# Substitutions in an antibody Fv against a Slackia cytoskeletal protein

The starting design is an antibody Fv modelled against a polymer-forming cytoskeletal protein from Slackia heliotrinireducens, possibly just one domain of it.

Target: MIDGTYAIAARVGNEEKKGTVTLKTAGSKVKAKLDAFIIKGEFEGTASGDSFRFDGVVKVLFKKARFQVDGKVDGDRLTAVAKAEGASLNIEGTRM

Starting Fv: VH: EVQLVESGGGLVQPGGSLRLSCAASGLTLSDNYMSWVRQAPGKGLEWVSVFVDPRYTFNADSVKGRFTISRDNSKNTLYLQMNSLRAEDTAVYYCARLGEANKFDVWGQGTTVTVSS VL: DIQMTQSPSSLSASVGDRVTITCRASQSIGKDLNWYQQKPGKAPKLLIYAADNLESGVPSRFSGSGSGTDFTLTISSLQPEDFAIYYCQEFSAFPVKFTFGPGTKVDIK

A model of the two together, with the target as the first chain:
Amino acid sequence: MIDGTYAIAARVGNEEKKGTVTLKTAGSKVKAKLDAFIIKGEFEGTASGDSFRFDGVVKVLFKKARFQVDGKVDGDRLTAVAKAEGASLNIEGTRM
Amino acid sequence: EVQLVESGGGLVQPGGSLRLSCAASGLTLSDNYMSWVRQAPGKGLEWVSVFVDPRYTFNADSVKGRFTISRDNSKNTLYLQMNSLRAEDTAVYYCARLGEANKFDVWGQGTTVTVSS
Amino acid sequence: DIQMTQSPSSLSASVGDRVTITCRASQSIGKDLNWYQQKPGKAPKLLIYAADNLESGVPSRFSGSGSGTDFTLTISSLQPEDFAIYYCQEFSAFPVKFTFGPGTKVDIK
Repeated sequence: MIDGTYAIAARVGNEEKKGTVTLKTAGSKVKAKLDAFIIKGEFEGTASGDSFRFDGVVKVLFKKARFQVDGKVDGDRLTAVAKAEGASLNIEGTRM
Repeated sequence: EVQLVESGGGLVQPGGSLRLSCAASGLTLSDNYMSWVRQAPGKGLEWVSVFVDPRYTFNADSVKGRFTISRDNSKNTLYLQMNSLRAEDTAVYYCARLGEANKFDVWGQGTTVTVSS
Repeated sequence: DIQMTQSPSSLSASVGDRVTITCRASQSIGKDLNWYQQKPGKAPKLLIYAADNLESGVPSRFSGSGSGTDFTLTISSLQPEDFAIYYCQEFSAFPVKFTFGPGTKVDIK
């Protein structure tokens, strides 16, 4: 069961950025409420077993970019990779 | 009528710290994206930092971990805290607004920082 | 990271000449490019945004063109007040980075 709220962190350059994600599944669908770094909002995607994927659009300054998050939950630990515009970011989290 | 006025530049030793200020009139900083851009003597322009909102700032790689951009809305003033200064940080520092289409459309006159023994 | 180059590094021209300055990006940036003019001892001034849009209040002798990796700033009839250094600047890098070109100095002969 991946549902829950996770305290998440990612390293952006030499700085650590923190935030939260809340996952709620309904069948193979997942809704992700994300409040982390440059992204705040609700996003939709898919879940299978302990794995999930969601995507969305982020606007930073006057630039929009599509992003995608692929992740998994192992017990209380969340790991994920966020990708946008050819860049990627490793995310680690712990169930709250 | 729009005016940005930088201050706080000066001479500082390597490893030292300095805080730059940018006072705005004719525009409200909380309604705008604000940035620092610098220019070393005889050199080109280099973007330094941009303030997006209280939770999100972005710094150039050359200054990450050393410089912190901030804003005081009550004083309508932008700041650049510069720590662990190096000789290559010697420059004129401009305060600038980042406008629609990511253009730097409003500039101050700059303040000079010299990092030297 | 996106590298920006400009050509030529400097030029001299007579009043009335047509002047072209080029800017090249190391990868495609679409039309995410701006042009600035900087006169000695002064702050930069925006001329052209998003490759080919003339900023309000800038004389119509200035124009921009290009997309992808190659961009041109043109001054159709050079004036004495156009003595300056001209910089291009990309705004394509994500999430946020802005890279200026090294500049092109234009001297009036």

Numbering is sequential along each chain. The target's L61 and F62 loop sits among VH Y33, V52, L98, E100 and N102 and VL V96 and F98. VH Y56 and F58 cover target F37 and I38, while VL F94 rests on target V58, A65, A84 and E85.

All structures and binding changes here are predictions, not measurements. Each mutant is built from and compared with the reference, the best design so far.

## VH R to K at position 55 and Y to H at position 56; VL F to T at position 98

Q: VH R55 pairs with target D35 near K40, VH Y56 covers target F37 and I38, and VL F98 touches target L61. What does replacing all three do?

A: It is predicted to weaken binding greatly. No reliable complex emerges, perhaps because two hydrophobic contacts become more polar at once.

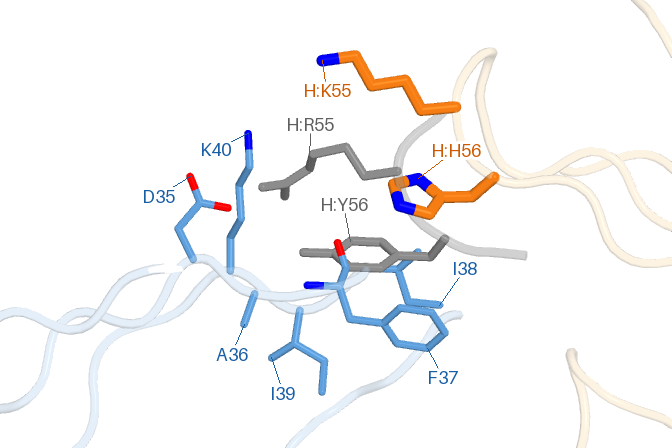
Substitutions to VH K55 and H56 near target D35, F37, I38 and K40, with old side chains gray, new ones orange and the target blue. Only one of the repeated predictions is pictured each time, with dashes for its possible hydrogen bonds; the text counts only contacts that most of the models share.

## VH R to E at position 55; VL A to I at position 93

Q: VH R55 lies near the like-charged target K40, and VL A93 hydrogen-bonds to target K63 through its backbone. How does this mutant fare?

A: Predicted binding is stronger, and it becomes the reference. VL I93 leans on target V60 and K63, and VL D32 gains a salt bridge to K63, though VL F91 loses its hydrogen bond there. VH E55 finds no lasting partner. Added hydrophobic contact and relief of repulsion may both contribute.

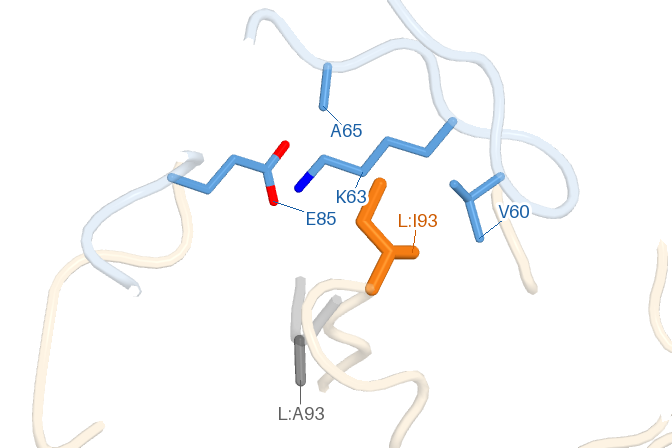
Substitution to VL I93 near target V60 and K63, with the designs superposed.

## VL I to W at position 93 and F to L at position 94

Q: VL I93 touches target V60 and K63, and VL F94 covers target V58, A65 and A84. What happens when the ring changes position?

A: The pair is predicted to be tolerated, without displacing the reference. VL W93 spreads onto target V58, A65, F67 and A84, while VL L94 moves to target L89. Tryptophan seems to take over the vacated surface.

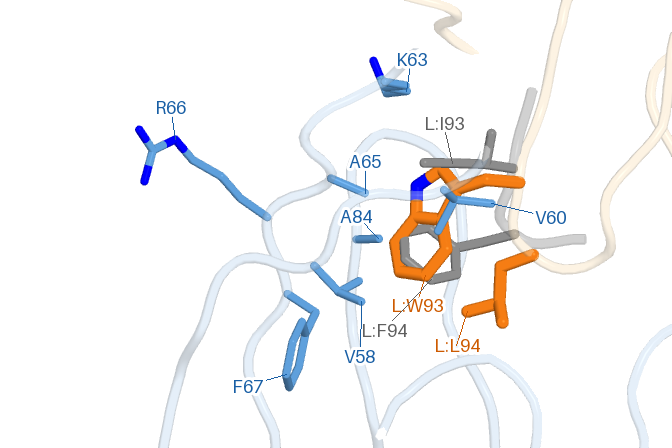
Substitutions to VL W93 and L94 near target V58, V60, A65, F67 and A84.

## VH L to D at position 98; VL I to R at position 93

Q: VH L98 rests against target L61 and F62, and VL I93 against target V60 and K63. What do charges do here?

A: They are predicted to impair binding severely, and the model finds no convincing arrangement. Burying aspartate against hydrophobic residues is probably costly, and arginine may repel target K63.

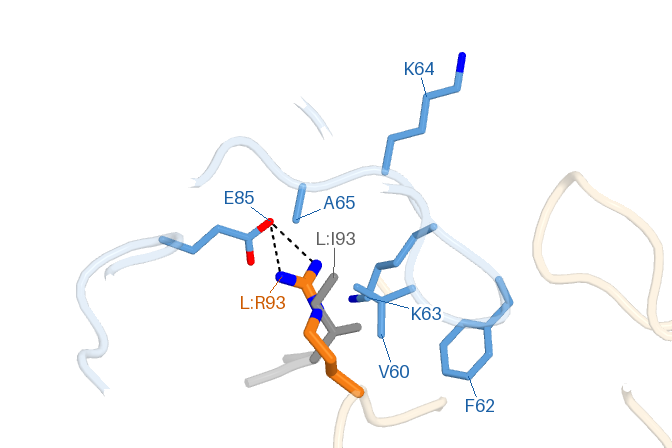
Substitution to VL R93 near target V60, K63 and K64.

## VH Y to Q at position 56; VL I to V at position 93

Q: VH Y56 lies on target F37, and VL I93 on target V60 and K63. What follows from shrinking both?

A: Predicted binding is about the same, so the reference stays. VH Q56 lets go of the target, but VL V93 keeps both partners, suggesting that a smaller branched side chain suffices.

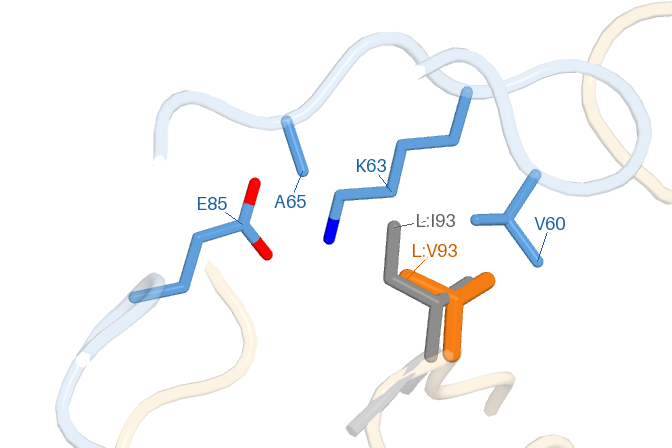
Substitution to VL V93 near target V60 and K63.

## VH Y to F at position 33 and L to T at position 98; VL P to V at position 95

Q: VH Y33 and L98 both meet target L61 and F62, while VL P95 grazes target V12. How does this trio compare?

A: It is predicted to be tolerated, and the reference is kept. VH F33 holds both contacts, so the hydroxyl looks dispensable. VH T98 mostly withdraws, perhaps offset by VL V95 settling on target V12 and VH V50 and V52 on target L61.

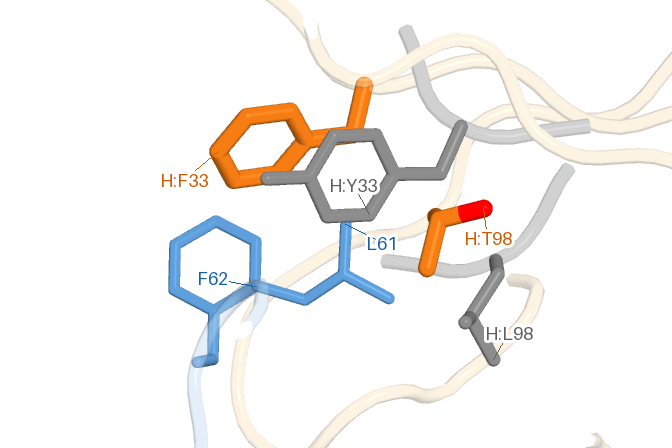
Substitutions to VH F33 and T98 near target L61 and F62.

## VH L to I at position 98, G to Y at position 99 and E to Q at position 100

Q: VH L98 touches target L61 and F62, VH G99 brushes F62, and VH E100 lies against it. What does rewriting this stretch do?

A: It is predicted to boost binding, and all three substitutions enter the reference. VH I98 keeps target F62, which VH Y99 and Q100 only skim. VH V50 and V52 gain target L61, and VL Q27 hydrogen-bonds to the target E85 backbone. The substituted residues' own contacts do not explain the gain; the Fv may sit better overall.

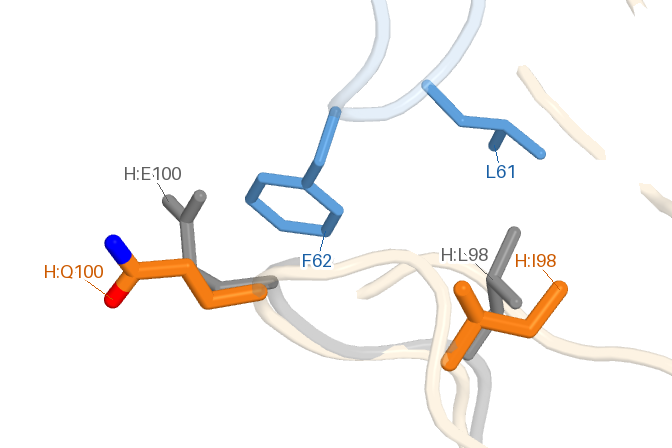
Substitutions to VH I98 and Q100 near target L61 and F62, with the designs superposed.

## VH Y to R at position 33 and N to T at position 102

Q: VH Y33 flanks target L61 and F62, and VH N102 touches F62 and hydrogen-bonds to its backbone. What if both change?

A: Predicted binding is far weaker, with no dependable docking. Arginine brings charge to a hydrophobic loop, and threonine may be too short for the hydrogen bond.

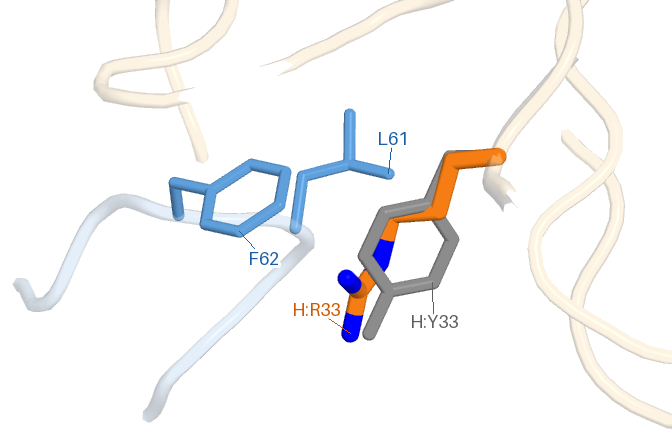
Substitution to VH R33 near target L61 and F62, with the designs superposed.

## VH Y to Q at position 56; VL F to L at position 94

Q: VH Y56 now touches target I38 and hydrogen-bonds to the F37 backbone. VL F94 spans target I38, I39, V58, A65, A84 and E85. What does removing both rings do?

A: It is predicted to diminish binding. Both new residues make only glancing contact. Each appeared in a tolerated mutant before, but the rings do more in this reference, and there is no VL W93 to compensate.

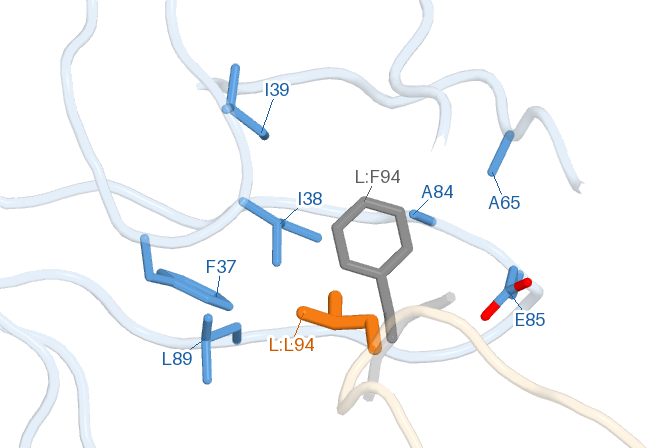
Substitution to VL L94 near target I38, I39, A84 and E85.

## VH Y to V at position 33 and V to I at position 52

Q: VH Y33 meets target L61 and F62, and VH V52 meets L61. How does this aliphatic pair fare?

A: Predicted binding is essentially unchanged, and the reference stands. Both new residues touch target L61, although VH V33 misses F62. Hydrophobic character seems to matter more here than a ring.

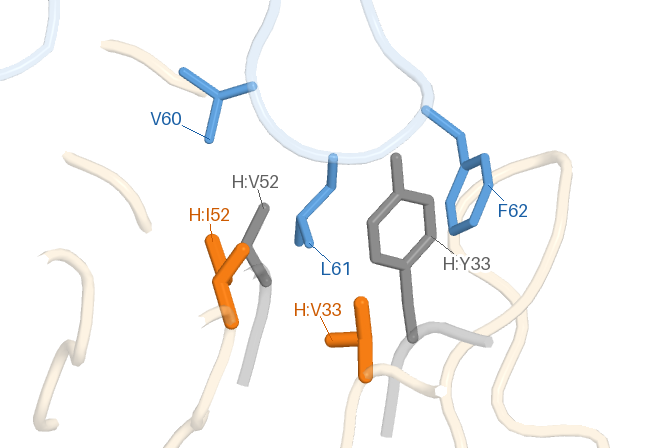
Substitutions to VH V33 and I52 near target L61 and F62.

## VH E to D at position 55, Y to F at position 56 and N to G at position 102

Q: VH E55 now forms a salt bridge with target K40, while VH Y56 and N102 hydrogen-bond to the target backbone at F37 and F62. What does trimming them do?

A: It is predicted to be very damaging. VH D55 only brushes target K17, VH F56 still covers target F37 and I38 but without the hydrogen bond, and VH G102 loses contact. Three polar links vanish together, a likely cause.

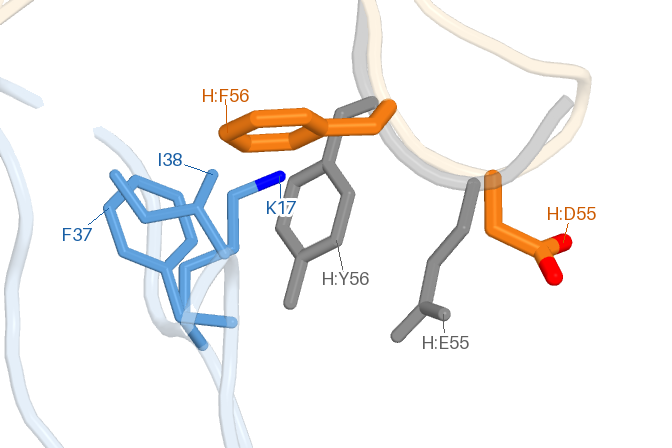
Substitutions to VH D55 and F56 near target K17, F37 and I38, with the designs superposed.

## VL F to V at position 91 and F to L at position 98

Q: VL F91 lies along target V60, L61 and K63, and VL F98 touches L61. What happens with smaller hydrophobic residues?

A: They are predicted to weaken binding sharply. The complex cannot be modelled with confidence, possibly because the cradle around target L61 is left underfilled.

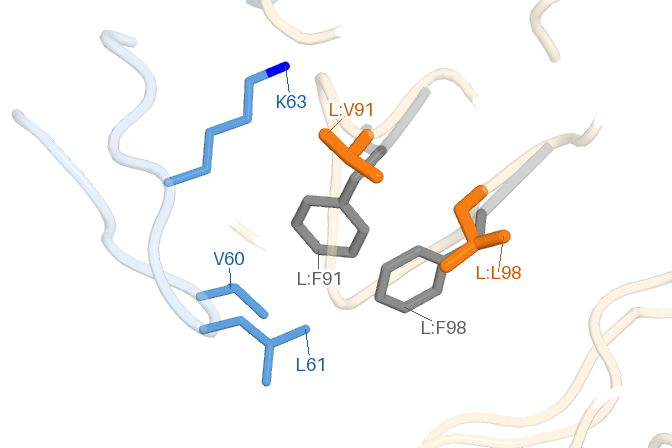
Substitutions to VL V91 and L98 near target V60, L61 and K63, with the designs superposed.

## VH E to K at position 55; VL F to S at position 94

Q: VH E55 pairs with target K40, and VL F94 covers the patch around target V58 and A84. How does this mutant compare?

A: Predicted binding is weaker. VH K55 puts a like charge beside target K40. VL S94 hydrogen-bonds to target E85 but leaves the hydrophobic patch, probably a poor trade.

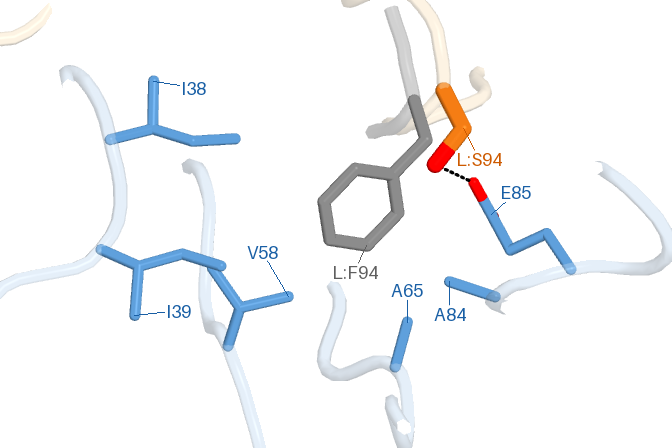
Substitution to VL S94 near target I38, V58, A65, A84 and E85.

## VH N to F at position 102; VL I to H at position 93

Q: VH N102 holds the target F62 backbone, and VL I93 touches target V60, K63 and K64. What do rings do here?

A: They are predicted to impair binding greatly, leaving no credible placement. Phenylalanine lacks the hydrogen-bonding amide. Since tryptophan was accommodated at VL 93, histidine's polarity is a likelier problem than its size.

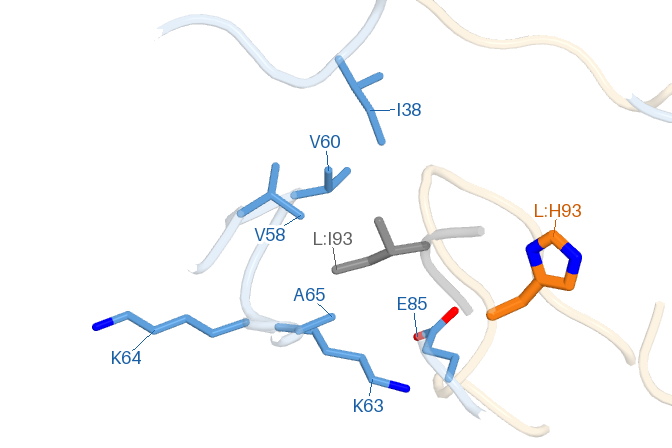
Substitution to VL H93 near target V60, K63 and K64, with the designs superposed.

## VL F to I at position 91 and S to H at position 92

Q: VL F91 lines target V60, L61 and K63, while VL S92 skims target K63 and E85. What comes of replacing both?

A: Predicted binding is much weaker, and the binding mode is unresolved. Isoleucine, like valine, may not fill the ring's space, though histidine could also crowd the loop.

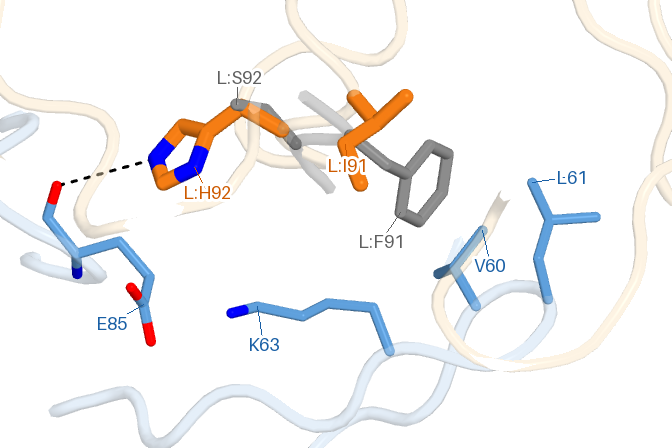
Substitutions to VL I91 and H92 near target V60, L61, K63 and E85.

## VH N to G at position 102; VL F to R at position 94 and F to M at position 98

Q: VH N102 grips target F62, VL F94 covers the target V58 patch, and VL F98 meets target L61. What does this combination do?

A: It is predicted to be severely damaging, with no trustworthy complex. A lost amide, a charge on a hydrophobic patch and a lost ring could each contribute.

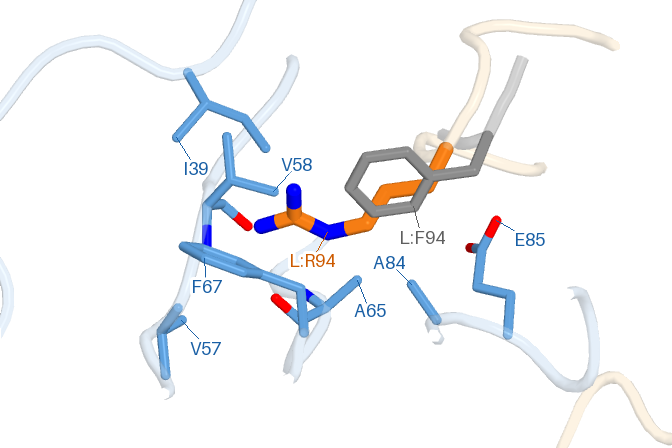
Substitution to VL R94 near target V58, A65, A84 and E85, with the designs superposed.

## VL F to Y at position 94 and V to T at position 96

Q: VL F94 sits among target I38, I39, V58, A65 and A84, and VL V96 touches target V60. What does introducing two hydroxyls do?

A: It is predicted to diminish binding greatly. VL Y94 leaves the patch for target V12, and VL T96 scarcely reaches target V60. These nonpolar surfaces may offer the hydroxyls no partner.

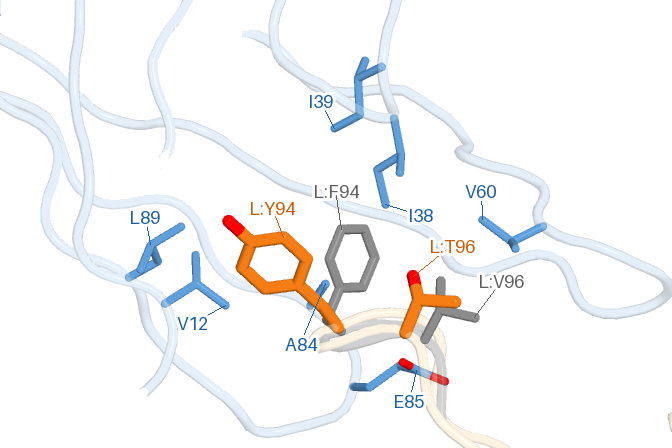
Substitutions to VL Y94 and T96 near target V12, I38, V60 and A84.

## What this target wants

The best design carries VH E55, I98, Y99 and Q100 and VL I93. Its predicted binding is much stronger than the starting design's, with moderate confidence in the modelled interface.

Final Fv: VH: EVQLVESGGGLVQPGGSLRLSCAASGLTLSDNYMSWVRQAPGKGLEWVSVFVDPEYTFNADSVKGRFTISRDNSKNTLYLQMNSLRAEDTAVYYCARIYQANKFDVWGQGTTVTVSS VL: DIQMTQSPSSLSASVGDRVTITCRASQSIGKDLNWYQQKPGKAPKLLIYAADNLESGVPSRFSGSGSGTDFTLTISSLQPEDFAIYYCQEFSIFPVKFTFGPGTKVDIK

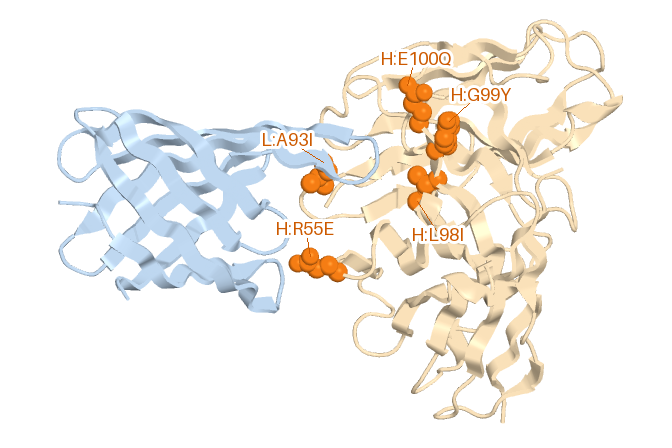
The whole final complex, with the target pale blue, the binder pale orange and side chains that differ from the start as orange spheres.

Because substitutions always come in groups, each position's role is inferred. The predictions favor a hydrophobic cradle for target V60, L61 and F62: phenylalanines at VL 91 and 98, nonpolar residues at VH 33 and 52, and an uncharged one at VH 98. They favor isoleucine or valine at VL 93, and phenylalanine at VL 94 for the patch around target V58, A65 and A84.

Among polar contacts, they favor VH N102 and Y56 on the target backbone, VH E55 opposite target K40, and VL D32 opposite target K63. They disfavor charges against the hydrophobic surfaces, a positive residue at VH 55, and replacing VH N102, VL F91 or VL F98, since every mutant lacking one of those three is predicted to bind far more weakly.